Reading the interface between a nanobody and FliW

The starting design is a nanobody modelled against the bacterial flagellar assembly factor FliW.

Target sequence: MPKQKQTLIIPRLGTVRLSRRDIFHFPAGLIGFEQLKDYILVGSPDMEPLRWLIAVEDPTVGLPVLLPWYVLPHYELPAAYTDVTTYVPLVVVTLAAQATQITVNLKAPIVLNIRSRQGQQLILPGDRYSATHPLMLSADVASL

Starting binder: EVQLVESGGGLVQAGGSLRLSCVASGITKLSLLLAWYRQPPGNERDWVATIYRTKPQYADSVKGRFTVSRDNAKNTLYLQMNSLEPEDTATYYCWDPDRRIWGQGTLVTVSS

Predicted starting complex, target first:
């Protein structure tokens, strides 16, 4: 079993060393990027609380993500995904030049299974969660 | 190794108060986002409170009775529980979502 780390050059983030355990496989891909199947989650203390979900196959594709509880403290996933020690939900941030225009997609969370190293993107039913939730309602994140 | 250890649970009469502590060890800096959950006997874990930096949020069932706070110098998260009711009986856990670690839990039993 190879234990070698791979090196990945990521635009905007530089060079990242990774191993196979860092990779999450998305059998259905992500919405808008269905052909890209393998992703890594990259972050650092300097980028708190944002992280980046980067396509290994094409590192120019990267999605800024947050844990949803930074935006809504009581965000709920469907019952199948409530074990937070197995499932890590991520919500995609749509960046904008003005902070008041930055939004978060609470309706289509990306769920990572850290045991199986699988990932999938859900579309939550109904209208409880918005695909364009303003981040500035979490002004504590921006001001602190 | 990073660990969260809860303490302060016990048996208390309805209407009483308890203060729970969650001490984080193996770290130099407490995470910005921390939470308390509870698991009533025979049930799933339920969200109780979250604190982001200094700003708390509460479940409706505990609002006005429970207060979450943190002491970054002591790497400790607190839950002050007042006006306890039998429905508050549960094992209480602290949760660090960024590190994905749970504490081991502390049992709170509220007798009528």
């Amino acid at each position: 079993m190879p234990k070698q780390k791979q090196t990945l050059i990521i635009p905007r983030l530089g060079t990242v060393r990774l191993s196979r355990r860092d990779i999450f496989h998305f059998p259905a891909g992500l919405i808008g990027f269905e052909q890209l199947k393998d992703y890594i989650l990259v972050g650092s203390p300097d980028m708190e609380p944002l992280r980046w979900l980067i396509a290994v196959e094409d590192p120019t594709v990267g999605l800024p993500v947050l844990l949803p509880w930074y935006v809504l403290p009581h965000y709920e996933l469907p019952a199948a995904y409530t074990d937070v020690t197995t499932y890590v939900p991520l919500v995609v941030v749509t960046l904008a030049a003005q902070a008041t225009q930055i939004t978060v997609n609470l309706k289509a969370p990306i769920v990572l299974n850290i045991r199986s190293r699988q990932g999938q993107q859900l579309i939550l039913p109904g209208d409880r969660y918005s695909a364009t939730h303003p981040l500035m309602l979490s002004a504590d994140v921006a001001s602190l | 190794e990073v660990q969260l250890v809860e303490s302060g649970g016990g048996l208390v009469q309805a209407g009483g108060s308890l203060r729970l502590s969650c001490v984080a060890s193996g770290i130099t800096k407490l995470s910005l986002l921390l939470a308390w959950y509870r698991q009533p006997p025979g049930n799933e874990r339920d969200w109780v409170a979250t604190i982001y930096r200094t700003k708390p949020q509460y479940a409706d069932s505990v609002k006005g009775r429970f207060t979450v706070s943190r002491d970054n110098a002591k790497n400790t998260l607190y839950l002050q529980m007042n006006s306890l009711e039998p429905e508050d009986t549960a094992t209480y856990y602290c949760w660090d979502p960024d590190r994905r670690i749970w504490g081991q839990g502390t049992l709170v039993t509220v007798s009528s």

Numbering is sequential along each chain, not by an antibody scheme. The binder's Leu33, Tyr52, Pro97 and Asp98 gather around the target's helical Trp69 and Tyr70, with Asp98 also pairing with target Arg51. Binder Trp47 and Gln57 meet the target's Pro73 loop, while Trp95 and Trp102 cover its Val84.

All structures and binding effects here are computed, not measured, and may be mistaken. Each variant is compared with its parent, the best design so far.

Q: Does the T54D+Q57A+P97F variant hold on to the target more tightly?

A: Seemingly yes; its predicted grip is far tighter. In CDR2, Asp54, like the threonine before it, makes no lasting contact, while Ala57 keeps target Pro73 and adds His74. In CDR3, Phe97 replaces proline against target Trp69, offering a broader, aromatic face. Binder Tyr37 now reaches target Val84 and Arg100 hydrogen-bonds to the target's Thr85 backbone, though Trp47 leaves Pro73 and Asp98 loses its salt bridge. No mutation can claim the gain alone. This becomes the parent.

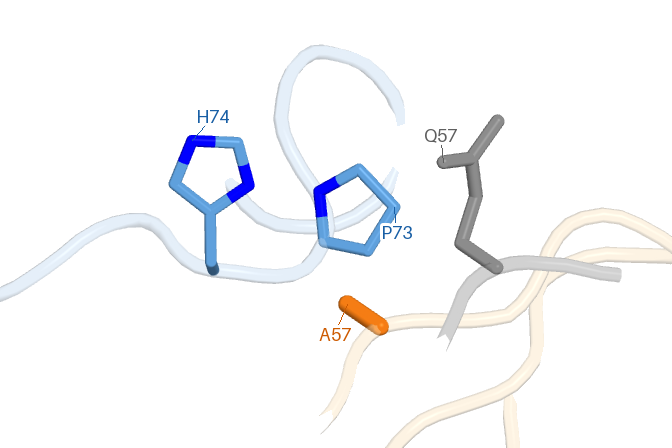
Q57A is shown beside target Pro73 and His74, with the old side chain gray, the new one orange and target residues blue. Each close-up shows one of several predicted models, with close polar atoms joined by dashes; some don't hold up in repeat predictions, and the text doesn't count them.

Q: Might L33Y+Y52S+K55A make this a weaker binder?

A: Yes, far weaker by prediction, with no reliable placement on the target. In the parent, CDR1's Leu33 lies against target Trp69 and Tyr70, CDR2's Tyr52 touches Tyr70 and hydrogen-bonds to Asp140, and Lys55 only grazes Pro73. Crowding at 33 or losing the ring at 52 could be responsible. The parent stays.

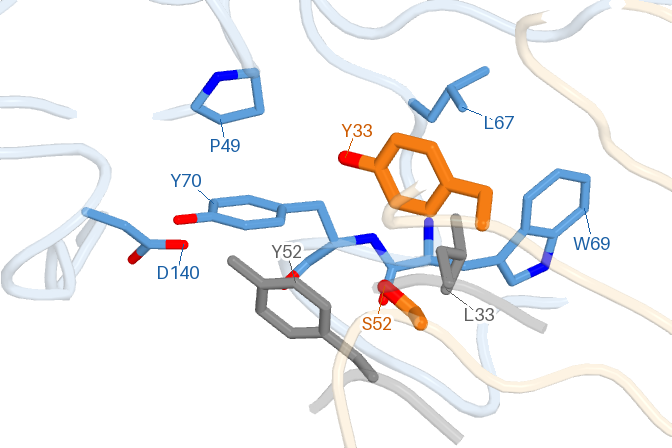
Y52S and L33Y are shown with target Pro49, Leu67, Trp69, Tyr70 and Asp140.

Q: Does L33P+R53G+F97P favour binding or disfavour it?

A: It strongly disfavours it in the model, and the binder's position becomes uncertain. Both Leu33 and Phe97, which share target Trp69, are replaced, and glycine removes the CDR2 arginine that lay against target Asp140. These effects cannot be separated here, and none of the mutations is kept.

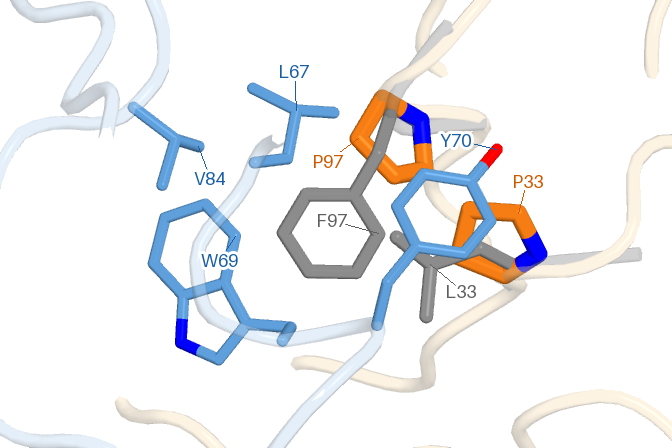
L33P and F97P, laid onto the parent's pose, are shown with target Leu67, Trp69, Tyr70 and Val84.

Q: Does the T28S variant grip the target more tightly?

A: Seemingly not; its predicted grip stays similar. Neither threonine nor serine at this CDR1 position makes steady contact, so the missing methyl group probably matters little. Binder Asp98 regains its salt bridge to target Arg51 and rests against Tyr70, without apparent benefit. Thr28 stays.

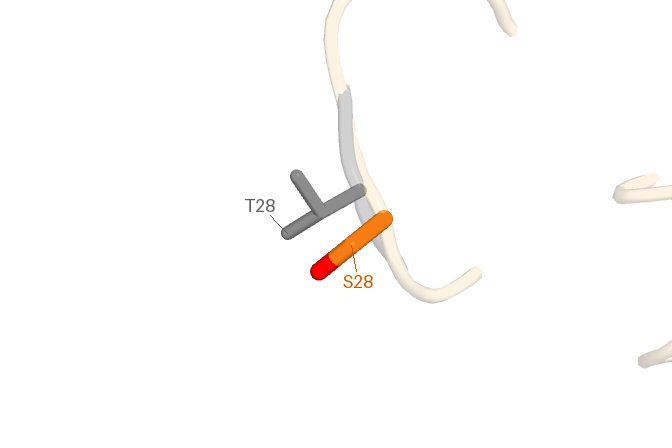
T28S is shown with no target residue near enough to draw.

Q: Could you tell me whether L33P makes this a weaker binder?

A: Not weaker; it is predicted to be stronger, in fact. Proline keeps leucine's contacts with target Trp69 and Tyr70. Binder Leu32 now meets Tyr70 too, and Asp98 pairs with target Arg51 and touches Leu67. Proline's compact ring suits aromatic faces and may hold CDR1 in a useful shape. The earlier loss with L33P+R53G+F97P therefore probably involved the other mutations. This is the new parent.

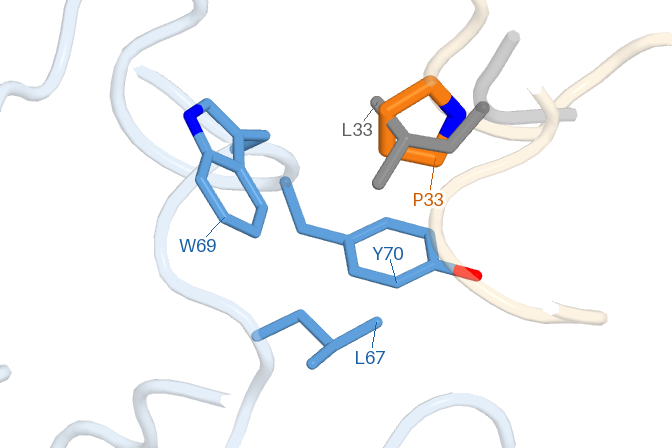
L33P is shown with target Leu67, Trp69 and Tyr70.

Q: Does P33L+Y52D+K55L favour binding or disfavour it?

A: It is predicted to disfavour it greatly, leaving no dependable pose. Position 33 returns to the less favoured leucine. Aspartate at 52 removes the ring beside target Tyr70 and could repel target Asp140, while leucine's side chain cannot make hydrogen bonds like Lys55's to the target's Leu137 backbone. The parent is retained.

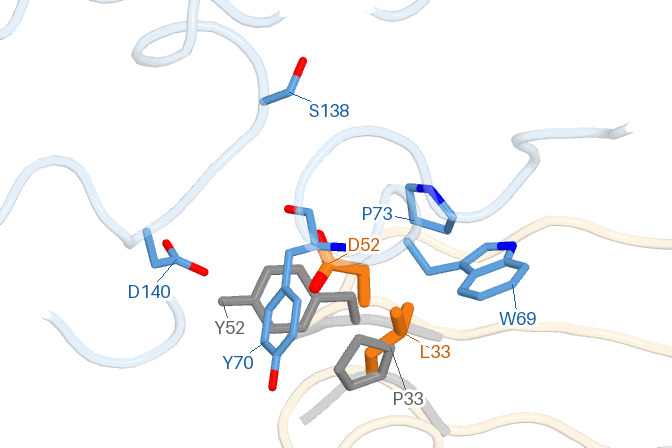
Y52D and P33L, laid onto the parent's pose, are shown with target Trp69, Tyr70, Pro73, Ser138 and Asp140.

Q: Does the L32I+A57L variant hold the target more tightly?

A: Seemingly not; its modelled grip loosens sharply and its placement is unclear. The parent's Leu32 touches target Tyr70, and Ala57 sits against target Pro73 and His74. Leucine may be too bulky for the latter spot, or isoleucine's branch near the backbone may disturb CDR1. Both are dropped.

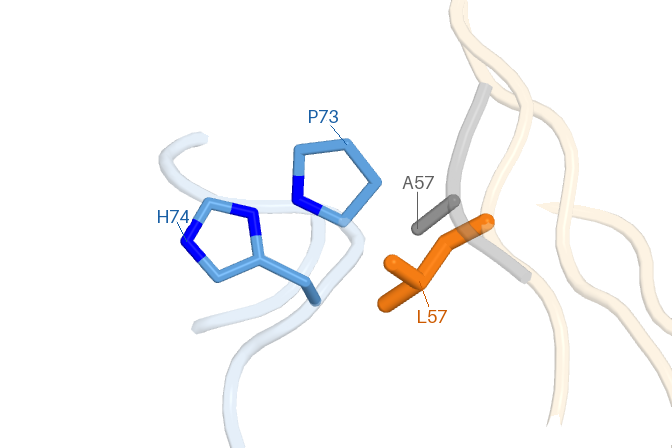
A57L is shown with target Pro73 and His74.

Q: I wonder, does P33I make this a weaker binder?

A: Yes, a far weaker one in the prediction, with no trustworthy pose. Isoleucine is hydrophobic, like the proline and leucine that both fit against target Trp69 and Tyr70, so hydrophobicity alone seems insufficient. Its branching next to the backbone may fit poorly here. Pro33 stays.

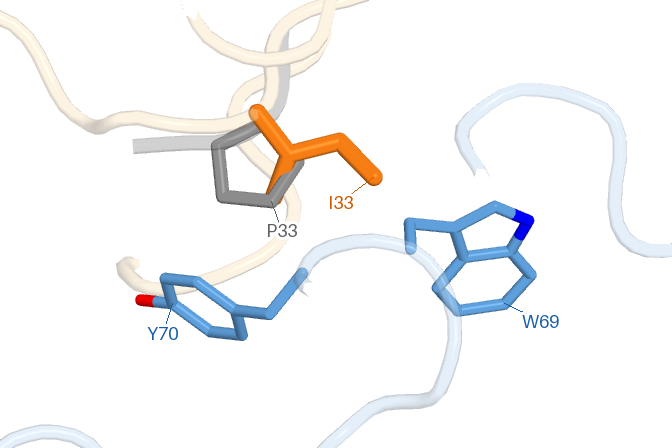
P33I, laid onto the parent's pose, is shown with target Trp69 and Tyr70.

Q: Does L32W+F97I favour binding or disfavour it?

A: It heavily disfavours predicted binding. Yet Trp32 keeps target Tyr70 and adds Pro49, Ile97 still touches target Trp69, and binder Lys55 gains a salt bridge to target Asp140. The contacts do not explain the loss, although isoleucine may be a poor substitute for a flat ring. The parent stands.

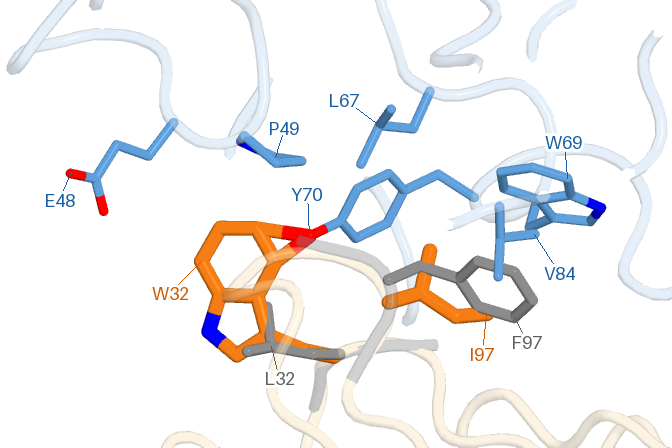
F97I and L32W are shown with target Glu48, Pro49, Leu67, Trp69, Tyr70 and Val84.

Q: Does the L32P+P33L+F97P variant hold on more tightly?

A: Seemingly not; the predicted grip is far looser, and no convincing pose emerges. The proline in CDR1 moves back one place, replacing the leucine on target Tyr70, while positions 33 and 97 revert to their starting residues. Changing so much around target Trp69 and Tyr70 may spoil the fit. Nothing carries forward.

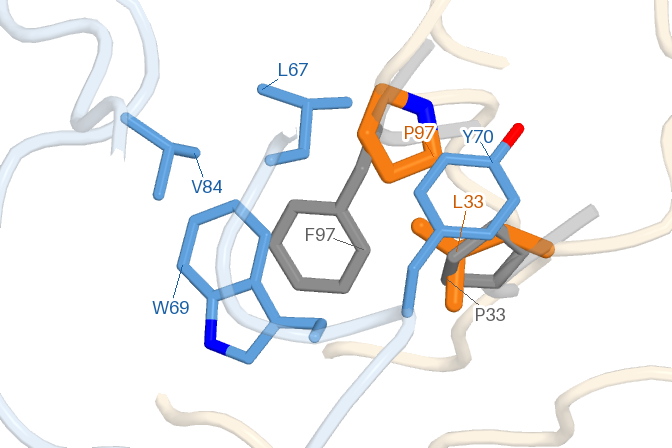
P33L and F97P are shown with target Leu67, Trp69, Tyr70 and Val84.

Q: Might Y52N+W95V make this a weaker binder?

A: Yes, much weaker as modelled, and its position cannot be pinned down. Asparagine can hydrogen-bond but lacks the ring that Tyr52 sets against target Tyr70 and Asp140. In CDR3, valine offers target Val84 far less surface than Trp95 does. Either loss could matter, and the parent keeps both aromatics.

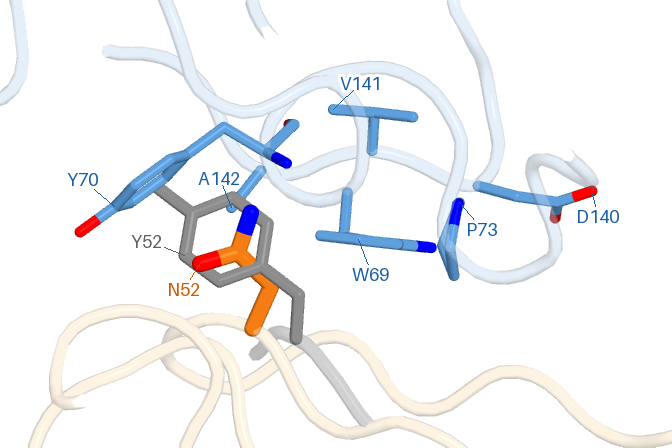
Y52N is shown with target Trp69, Tyr70, Pro73, Asp140, Val141 and Ala142.

Q: Does Y52S+R100G favour binding or disfavour it?

A: It strongly disfavours it by prediction, and the binder sits differently. In the parent, CDR3's Arg100 hydrogen-bonds to the backbone of target Val84 and Thr85 and rests on Val88; Gly100 merely brushes target Asp22. Ser52 leaves target Tyr70 and Asp140 for Val84 and Thr85, hydrogen-bonding to the Val84 backbone. The long side chains may have anchored the original orientation. The parent remains.

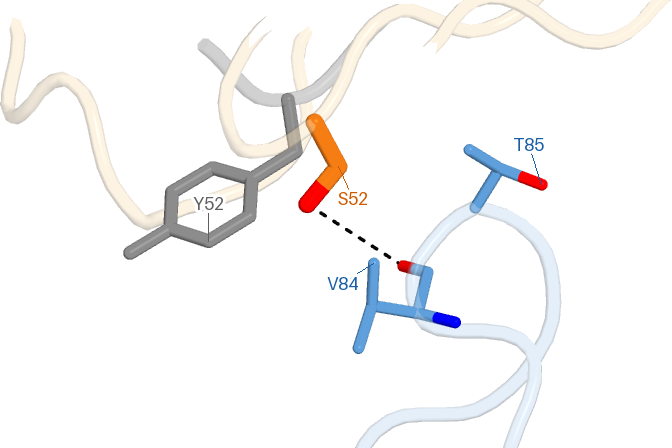
Y52S is shown with target Val84 and Thr85, the old binder laid onto the new pose.

Q: Does the K55N variant hold the target more tightly?

A: Seemingly not; the computed grip is about the same. Asn55 touches target Pro73 in place of lysine's hydrogen bond to the target's Leu137 backbone. Neither that bond nor the positive charge appears essential at this CDR2 position. Lys55 is kept.

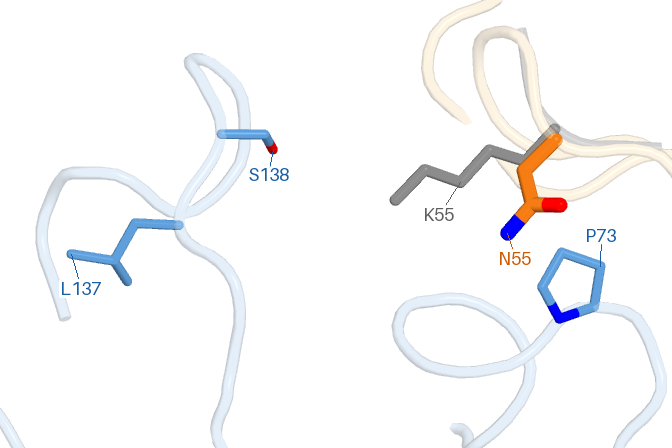
K55N is shown with target Pro73, Leu137 and Ser138.

Q: Could you tell me whether F97M makes this a weaker binder?

A: Yes, it is predicted to be weaker. Methionine still touches target Trp69, so the difference presumably lies in the quality of that contact: a flexible chain may match tryptophan less well than a rigid aromatic ring does. Phe97 stays.

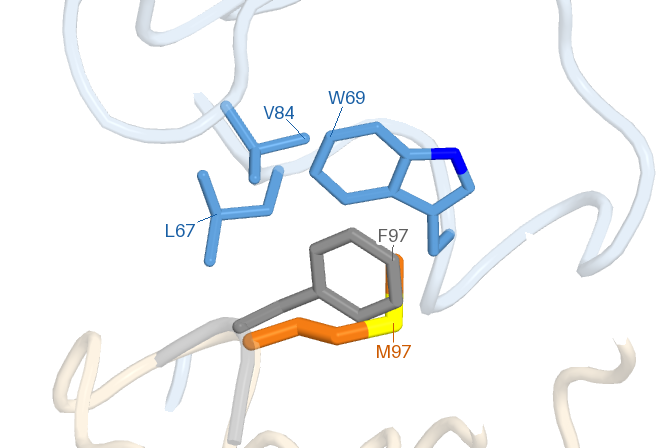
F97M is shown with target Leu67, Trp69 and Val84.

Q: Does L32P+D98E favour binding or disfavour it?

A: It favours it, according to the model. Pro32 only skims target Tyr70, where leucine made fuller contact. In CDR3, Glu98 keeps the salt bridge to target Arg51 and the hydrogen bond to Tyr70 but leaves Leu67, and binder Arg53 loses a salt bridge to target Asp140. The contacts alone do not explain the gain; a stiffer CDR1 or glutamate's longer reach might. Both mutations are kept.

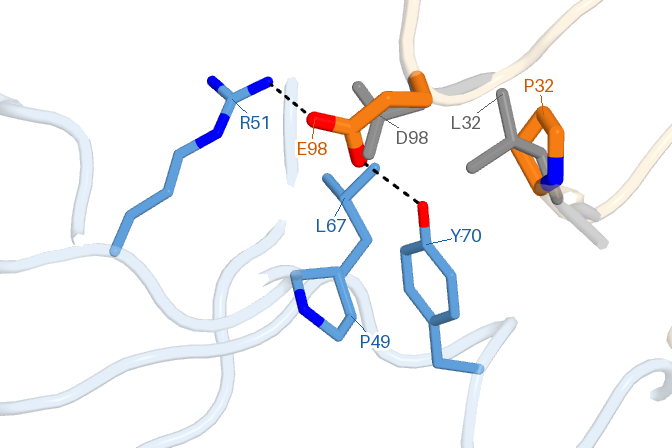
D98E and L32P are shown with target Pro49, Arg51, Leu67 and Tyr70.

This variant is the best overall, carrying L32P+L33P+T54D+Q57A+P97F+D98E. It is predicted to bind far better than the starting design, with a confidently modelled interface.

Final binder: EVQLVESGGGLVQAGGSLRLSCVASGITKLSPPLAWYRQPPGNERDWVATIYRDKPAYADSVKGRFTVSRDNAKNTLYLQMNSLEPEDTATYYCWDFERRIWGQGTLVTVSS

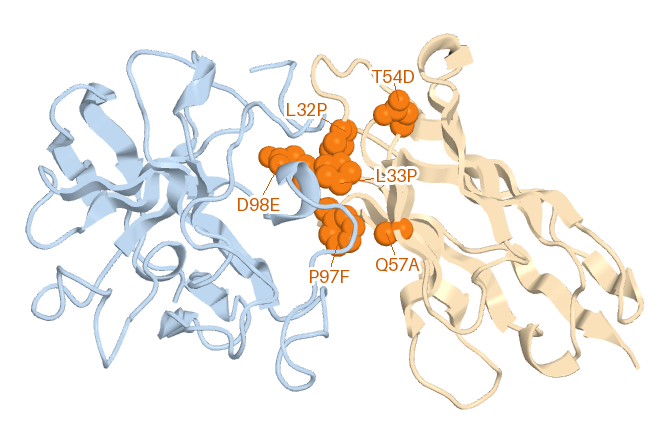
The final complex shows the target in pale blue and the binder in pale orange, with side chains that differ from the start as orange spheres.

The predictions favour a binder that fits closely around FliW's Trp69 and Tyr70. Single mutations give the clearest guidance: proline at binder position 33 rather than leucine or especially isoleucine, and phenylalanine at 97 rather than methionine. An acidic residue at 98 complements target Arg51 and Tyr70, with glutamate favoured together with Pro32.

Combined mutations suggest, less firmly, keeping Tyr52 against target Tyr70, a small residue at 57 against Pro73 and His74, Trp95 over Val84, and Arg100 along the Val84 and Thr85 backbone. Binder Tyr37 and Trp102 also cover that loop, while positions 28 and 55 tolerate the modest changes tried. The predictions argue against stripping away the large contacting side chains, or assuming that another contact or another hydrophobic residue will improve the fit.